# Side-chain changes in a minibinder for ribosomal RNA small subunit methyltransferase I

The target was bacterial ribosomal RNA small subunit methyltransferase I.

Target sequence: MPGTLYLIATPIGNLGDMSPRAIETMKAVDVIACEDTRHTLKLLNHFGISKKLVSYHEHNESARAEELAAILAEGGSVGLVSDAGTPAINDPGLILVQKARSIGAEVISIPGPVAFVNAAIVSGLPTDSLFFGGFLPSKQGERRKRLAEIASIPATLVFYESPHRIGRSLADCLDILGDRTASVSRELTKIHEETLTGSLSGILEHILSANSRGEYVLVIDRDRSGRETRSGSSSLQERVAELEAAGHDNRAALKMAAKEHGLSRSEAYRQLQLSRPGDT

Starting binder sequence: SDEIAREVAARVRRAIDRRYGDGAVSLYVRGDGIIFKPHPADPRERREILAIFARFADEWERRRRRLRS

Folding the sequences together gives this model.
Amino acid sequence: MPGTLYLIATPIGNLGDMSPRAIETMKAVDVIACEDTRHTLKLLNHFGISKKLVSYHEHNESARAEELAAILAEGGSVGLVSDAGTPAINDPGLILVQKARSIGAEVISIPGPVAFVNAAIVSGLPTDSLFFGGFLPSKQGERRKRLAEIASIPATLVFYESPHRIGRSLADCLDILGDRTASVSRELTKIHEETLTGSLSGILEHILSANSRGEYVLVIDRDRSGRETRSGSSSLQERVAELEAAGHDNRAALKMAAKEHGLSRSEAYRQLQLSRPGDT
Amino acid sequence: SDEIAREVAARVRRAIDRRYGDGAVSLYVRGDGIIFKPHPADPRERREILAIFARFADEWERRRRRLRS
Repeated sequence: MPGTLYLIATPIGNLGDMSPRAIETMKAVDVIACEDTRHTLKLLNHFGISKKLVSYHEHNESARAEELAAILAEGGSVGLVSDAGTPAINDPGLILVQKARSIGAEVISIPGPVAFVNAAIVSGLPTDSLFFGGFLPSKQGERRKRLAEIASIPATLVFYESPHRIGRSLADCLDILGDRTASVSRELTKIHEETLTGSLSGILEHILSANSRGEYVLVIDRDRSGRETRSGSSSLQERVAELEAAGHDNRAALKMAAKEHGLSRSEAYRQLQLSRPGDT
Repeated sequence: SDEIAREVAARVRRAIDRRYGDGAVSLYVRGDGIIFKPHPADPRERREILAIFARFADEWERRRRRLRS
């Protein structure tokens, strides 16, 4: 049976925050492929890991991919480590992933900094504007307050969440944000990975019925109803009107609403001109 | 705090501008989060820009967690 290719992202700047799963995976694989063997060796030495390293980069990718695929074909395991100072999702890694899949090897991505990029892309939600909020607060009161504060941001919302909290966090998302389209990605790297896309209510129902493992990336659409929470959740047009009613002049209201919607003032002004029904 | 988010945003902007030129992204600090807008429409270029942001966003999340403790 073919083996497993693990995609392992490394942290930027602080090795103490390397996930235990990434460390365990690096210890367990038969060989580690990396672009910069000197940098990766420093990483391995920091964690006390002794492992065979092979270089894998643009100039040797074809020959090296064949070598690593042979290891996978024999049932061996390969860790592909991306250098934090180099784009983690470059083309050489893609060639190895494609080759591993072609021989029936498992491809498992170990969660790290790029996990939210993969989750955002596979969600099918827009990536033209993203709000990255990190982990949601563990205390429900703080979590609900934060969700209310960001509900009106005109961006795809991206959070990390733990298996222990994902159910409660999804319930709060549903209650505060409404039943938006969303996606959850659980351990994108397992052969049985779930990228579940649907309504928040449907995703919550599924999560409550399933075993939880590893960390989740939660991707939630922006408000599309025009009837969202009043402060900051409304359409740009409604928000400007609310601010004007509160006593701000049009320029100030536009600036404030644009900032809340993640738009430049020119973008906001243009959207308002296109959306006004024949009045201005 | 907002100070860490602004520092990270500046570093992300410099890294992206160096490779893709001025105006390739817009970044805004909003409370304890970051709004990130990659402007190129090409899916591969957008993915690369997002990957650069992701590396700094993870550092920002770790630094933010330390301040909460």

Every structure and binding effect described here was computed, not measured.

## 1. R55H

R55H left predicted affinity about where it was. In the binder's second helix, R55 had rested against target I12 and A84, while histidine met G16 and D17 in a shifted pose. The two sets of contacts seemed interchangeable, and the starting design remained the parent.

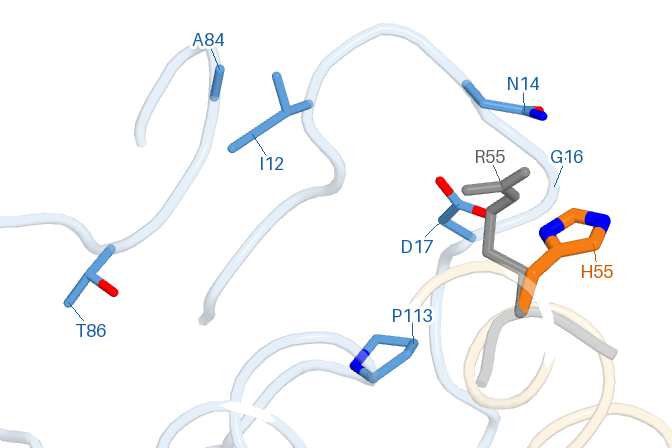
R55H near target I12, G16, D17 and A84, with the old side chain gray, the new one orange and target residues blue. Throughout, dashed lines are the polar contacts of just the one model drawn; the discussion ignores those that don't recur across predictions.

## 2. Y28L+F36L+A54E+W60L

With Y28L+F36L+A54E+W60L, predicted affinity fell sharply, and no reliable complex emerged. Binder F36 had paired its backbone with target L130, A54 had touched F116, and W60 had leaned on F132, whereas Y28 had no lasting contact. Shrinking three aromatics at once may have cost too much packing, but no single replacement could be blamed.

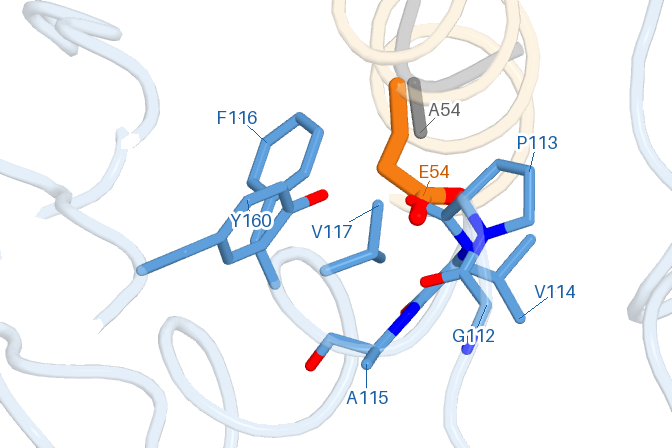
A54E, overlaid on the parent's pose, near target A115, F116 and V117.

## 3. R30H+A54V+E61G

R30H+A54V+E61G was computed to be unfavorable. Binder V54 added contacts with target V114 and V117, but H30 kept only I153, losing F131. Glycine at 61 hardly reached F135, where glutamate had met both G134 and F135. Those losses, or glycine's tendency to loosen helices, may have outweighed the gain.

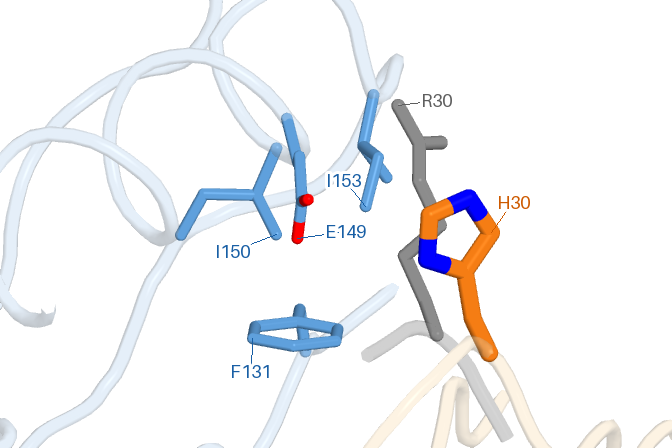
R30H, with the parent overlaid on the new pose, near target F131 and I153.

## 4. P38V+R55L+R66K

P38V+R55L+R66K made little difference to predicted affinity. Unlike proline, valine has a backbone NH to donate, and binder V38, in the second strand, formed a backbone hydrogen bond with target D128. Meanwhile, L55 left I12 and A84 for D17, and K66 lost arginine's salt bridge to D17. Gains and losses may have canceled.

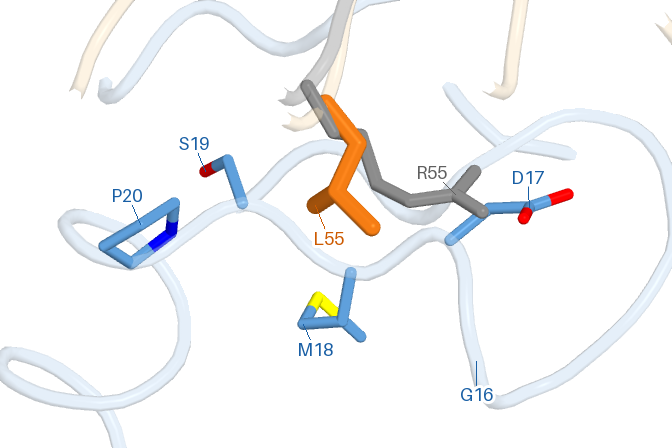
R55L, with the parent overlaid on the new pose, near target G16 and D17.

## 5. G33M

G33M alone was computed to be strongly unfavorable, leaving the binder without a dependable pose. Its G33, at the start of the second strand, had only grazed target F131 and F132. Perhaps a side chain could not fit there, or the turn needed backbone angles that glycine adopts most easily.

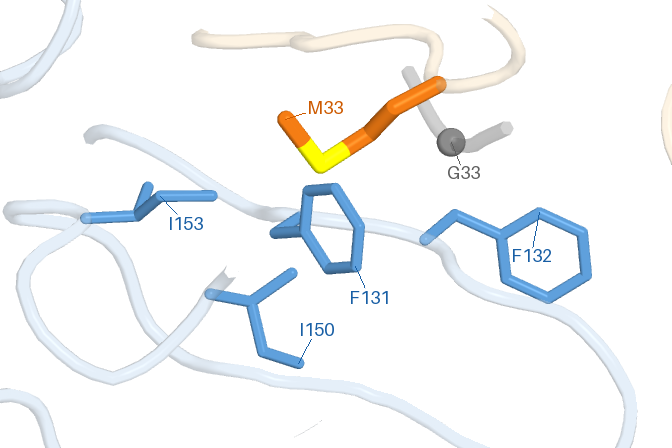
G33M, overlaid on the parent's pose, near target F131 and F132.

## 6. F36T

Predicted affinity dropped steeply with F36T, and the complex could not be modeled reliably. Binder F36 had bonded to target L130 through its backbone, which threonine could also do, so that contact did not explain the result. A small polar side chain may have given the strand too little hydrophobic support.

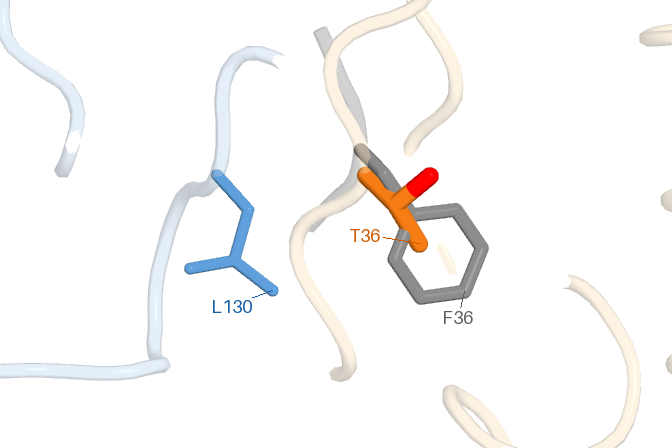
F36T, overlaid on the parent's pose, beside target L130.

## 7. D32N+I34L+L50E+A57L

For D32N+I34L+L50E+A57L, predicted affinity fell far, with no credible pose. Asparagine removed the charge behind binder D32's salt bridge to target R146, and glutamate put a charge where L50 had met hydrophobic V117 and L130. Binder I34 and A57 had both contacted F132, through backbone pairing and packing respectively. Any of these changes could have contributed.

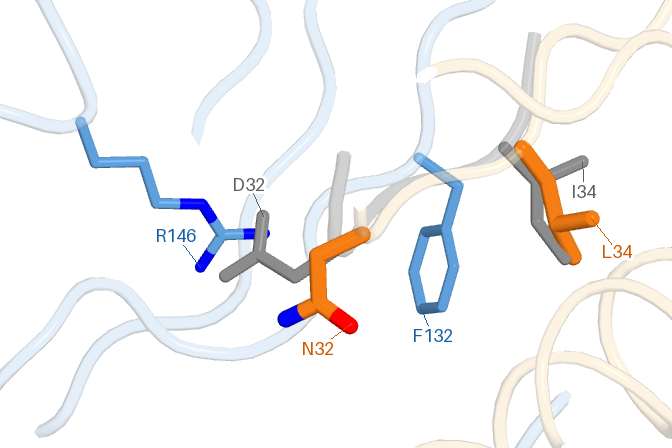
D32N and I34L, overlaid on the parent's pose, near target F132 and R146.

## 8. P38A+W60Q+E61D

P38A+W60Q+E61D was computed to be very unfavorable and gave no settled complex. Binder P38 had made only glancing contact, but W60 had covered target F132, and E61 had reached G134 and F135. Losing the ring and shortening the acid plausibly weakened this patch.

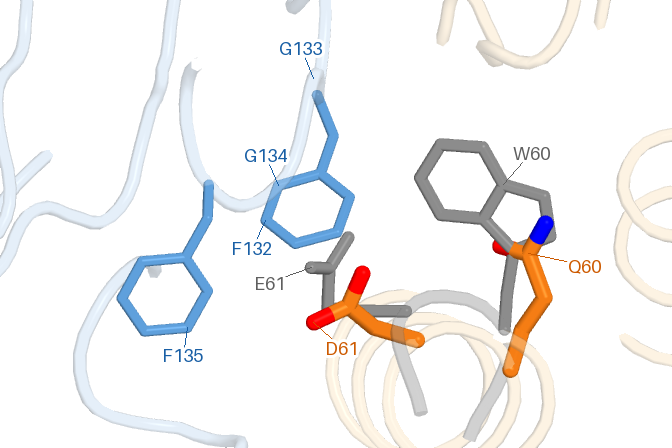
E61D and W60Q, overlaid on the parent's pose, near target F132, G134 and F135.

## 9. I34E+R44Y+R47T+E48Y

I34E+R44Y+R47T+E48Y brought a large fall in predicted affinity, and the binder's placement became uncertain. Its R44 had formed a salt bridge with target D91, while R47 had hydrogen-bonded to N118 and touched I121. Besides removing both arginines, the variant put a charge into the strand paired with F132, so the cause remained unclear.

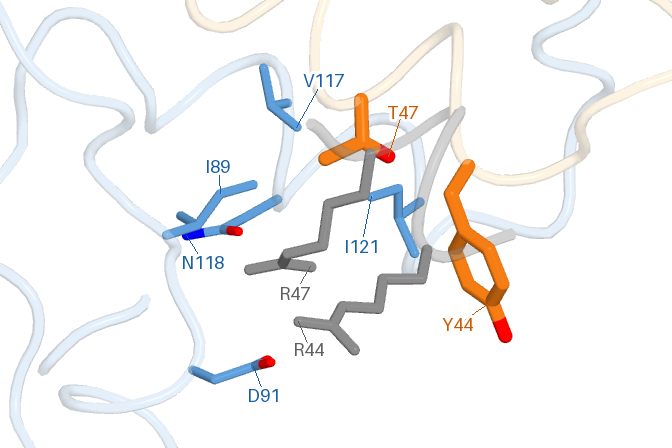
R47T and R44Y, overlaid on the parent's pose, near target D91, N118 and I121.

## 10. I34K+A51Q+R55K+A57V

Under I34K+A51Q+R55K+A57V, predicted affinity fell heavily, without a trustworthy pose. Binder position 34 again took a charge, while bulkier residues replaced the alanines against target I89 and F132. Position 55 had already tolerated histidine, which cast more suspicion on the other three replacements.

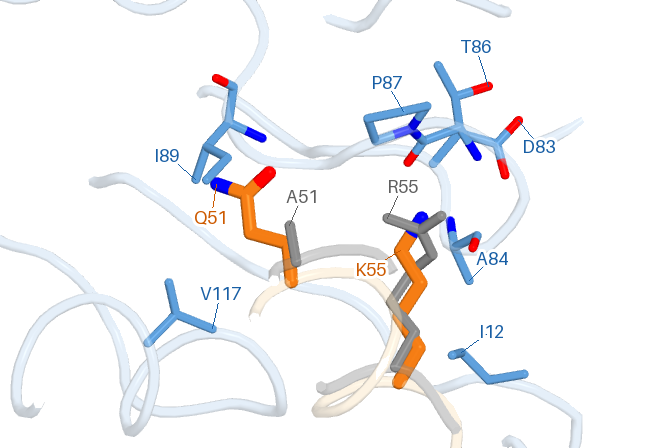
R55K and A51Q, overlaid on the parent's pose, near target I12, A84 and I89.

## 11. D58N

With D58N, predicted affinity rose. In the binder's second helix, aspartate had sat against target P113, whereas asparagine hydrogen-bonded to Y160. A neutral amide can both donate and accept hydrogen bonds, and is probably easier to bury than a charge.

As the pose shifted, binder I35 reached target F131, E61 bonded to the F135 backbone, and R55 gave up I12 but gained a salt bridge with D17. This variant became the parent.

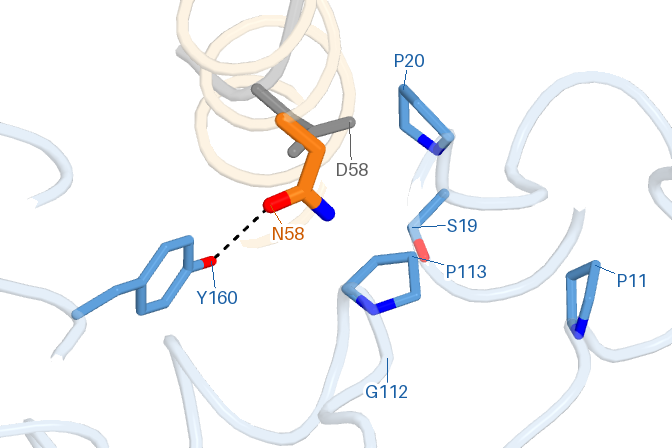
D58N near target P113 and Y160.

## 12. R68A

R68A was computed to be roughly neutral. Neither residue, near the binder's C terminus, held a steady contact with the target. A shift in pose traded some contacts elsewhere, and the parent stayed the same.

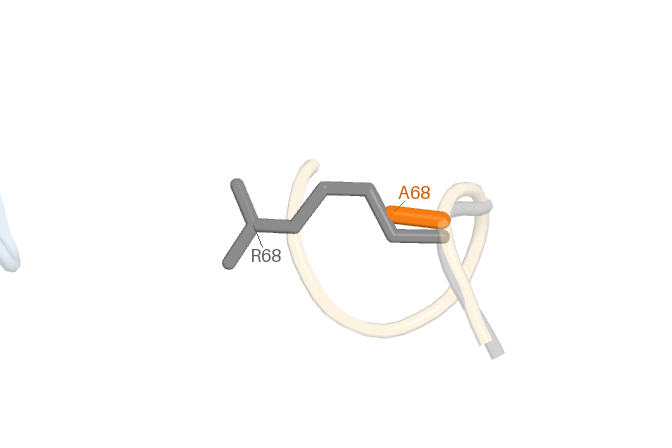
R68A, with the parent overlaid on the new pose and no target residue close enough to draw.

## 13. D2N+K37T+W60F

Predicted affinity fell with D2N+K37T+W60F. Binder T37 added a hydrogen bond to target S129, but F60 only skimmed F132, and position 2 stayed out of the interface. The shifted binder gained contacts with F116 and Y160 but lost a backbone bond to R146, packing against I121 and R55's salt bridge to D17. The losses may have dominated.

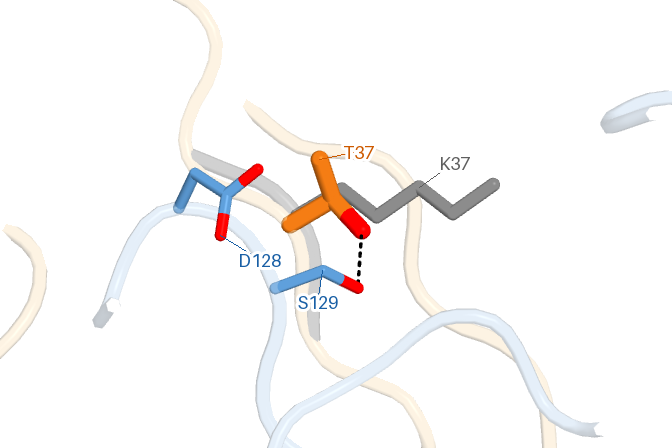
K37T, with the parent overlaid on the new pose, near target D128 and S129.

## 14. D32E+A54E+W60F

D32E+A54E+W60F was computed to be favorable. In the binder's loop, D32 had made a backbone bond to target R146, while the longer E32 lay against that arginine and formed a salt bridge. Binder A54 had touched P113 and F116. E54 packed along A115, F116 and V117 and hydrogen-bonded to the backbones of the last two. Such NH groups near the start of a helix make good carboxylate partners.

This time F60 stayed against target F132. Both A54E and W60F had appeared in unfavorable variants, so context evidently mattered. All three replacements passed into the new parent.

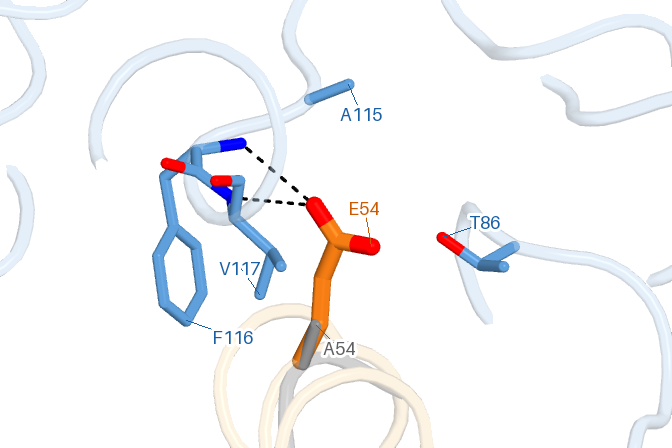
A54E, with the parent overlaid on the new pose, near target A115, F116 and V117.

## 15. I4L+F36L+K37T+P38L

I4L+F36L+K37T+P38L raised predicted affinity. Binder L36 kept the backbone pairing with target L130, T37 replaced lysine's packing against S129 with a hydrogen bond, and L38 gained the backbone bond to D128 that proline had lacked. Position 4 made no steady contact.

The longer strand pairing offered a plausible explanation, although V38 had made the same bond without a net gain. Leucine at 36 may have kept the hydrophobic support that threonine lacked. The four replacements were carried forward together.

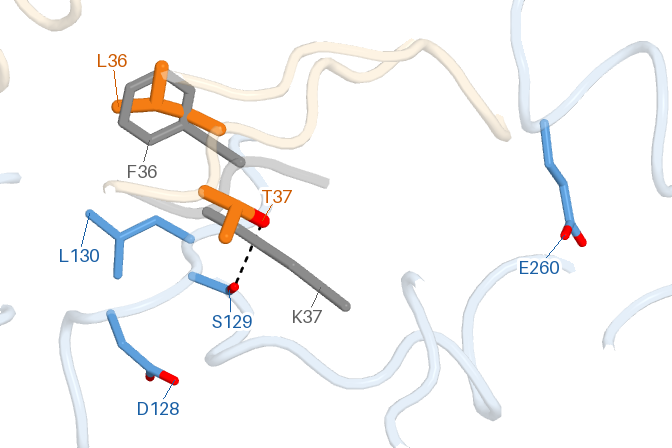
K37T and F36L near target D128, S129 and L130.

## 16. L38P+L50F+E54A+F56L

L38P+L50F+E54A+F56L lowered predicted affinity. Proline at binder position 38 gave up the bond to target D128, and alanine at 54 lost those to F116 and V117. F50 added contact with L130, but F60 slipped off F132, and position 56 stayed clear of the target. The result fitted a role for the lost hydrogen bonds without isolating it.

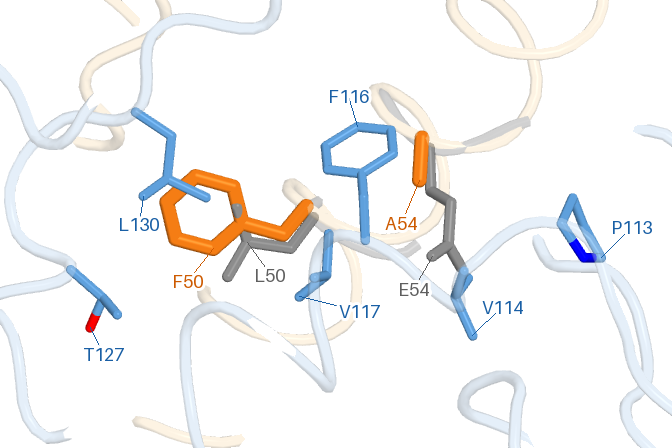
E54A and L50F, with the parent overlaid on the new pose, near target F116, V117 and L130.

## 17. Y28F+T37V+E48D+E54Q

Y28F+T37V+E48D+E54Q was computed to be highly unfavorable, with no convincing pose. Valine lacked the hydroxyl of binder T37, which had bonded to target S129, and glutamine removed the charge facing the F116 and V117 backbones. The variant also shortened E48, which had touched I89, and removed a hydroxyl from noncontacting Y28. The individual costs could not be separated.

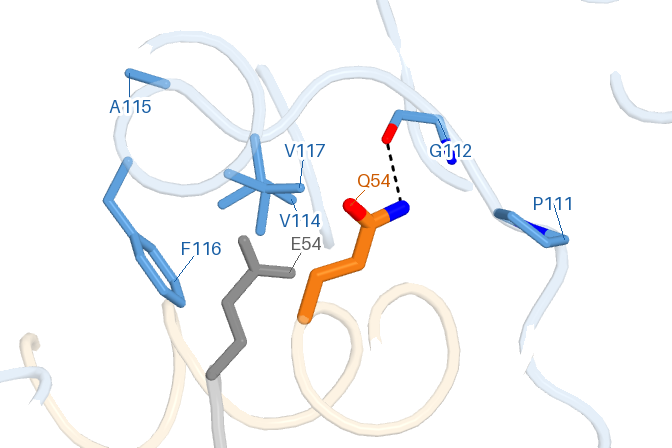
E54Q near target A115, F116 and V117.

## What the predictions favor

The best design was variant 15, with predicted affinity far above the start and a confidently modeled interface. It carried I4L+D32E+F36L+K37T+P38L+A54E+D58N+W60F.

Final binder sequence: SDELAREVAARVRRAIDRRYGDGAVSLYVRGEGIILTLHPADPRERREILAIFERFANEFERRRRRLRS

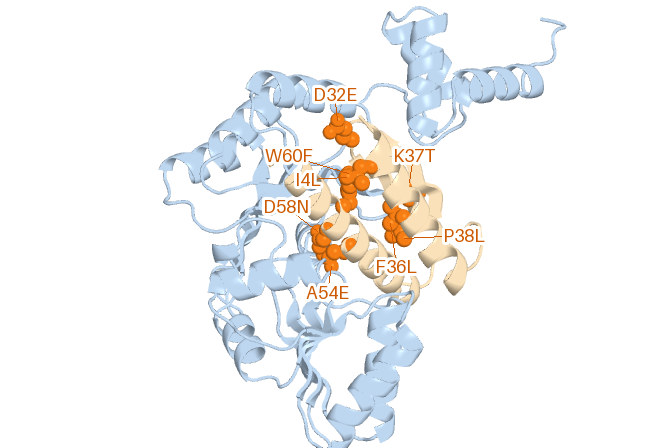
The final complex, with the target pale blue, the binder pale orange and side chains that differ from the start as orange spheres.

The predictions favored a binder strand whose positions 34, 36 and 38 paired with the backbones of target F132, L130 and D128. That went with hydrophobic side chains at 34 to 36, threonine at 37 for S129, and a non-proline residue at 38. Just before the strand, they favored glycine at 33 and an acid at 32 facing R146.

Along the binder's helix, L50, F53, A57 and an aromatic at 60 covered target V117, F116 and F132. Polar residues supplied the anchors: glutamate at 54 for the F116 and V117 backbones, asparagine at 58 for Y160, and glutamate at 61 for F135. Binder positions 55 and 68 appeared tolerant. Only D58N was computed to help when tested alone, so the other preferences rested on combinations and contacts.

The clearest changes to avoid were methionine at binder position 33 and threonine at 36. With less certainty, the predictions also disfavored charges at 34 or 50, loss of the ring at 60, a shorter residue at 61, and giving up glutamate at 54 once it was in place.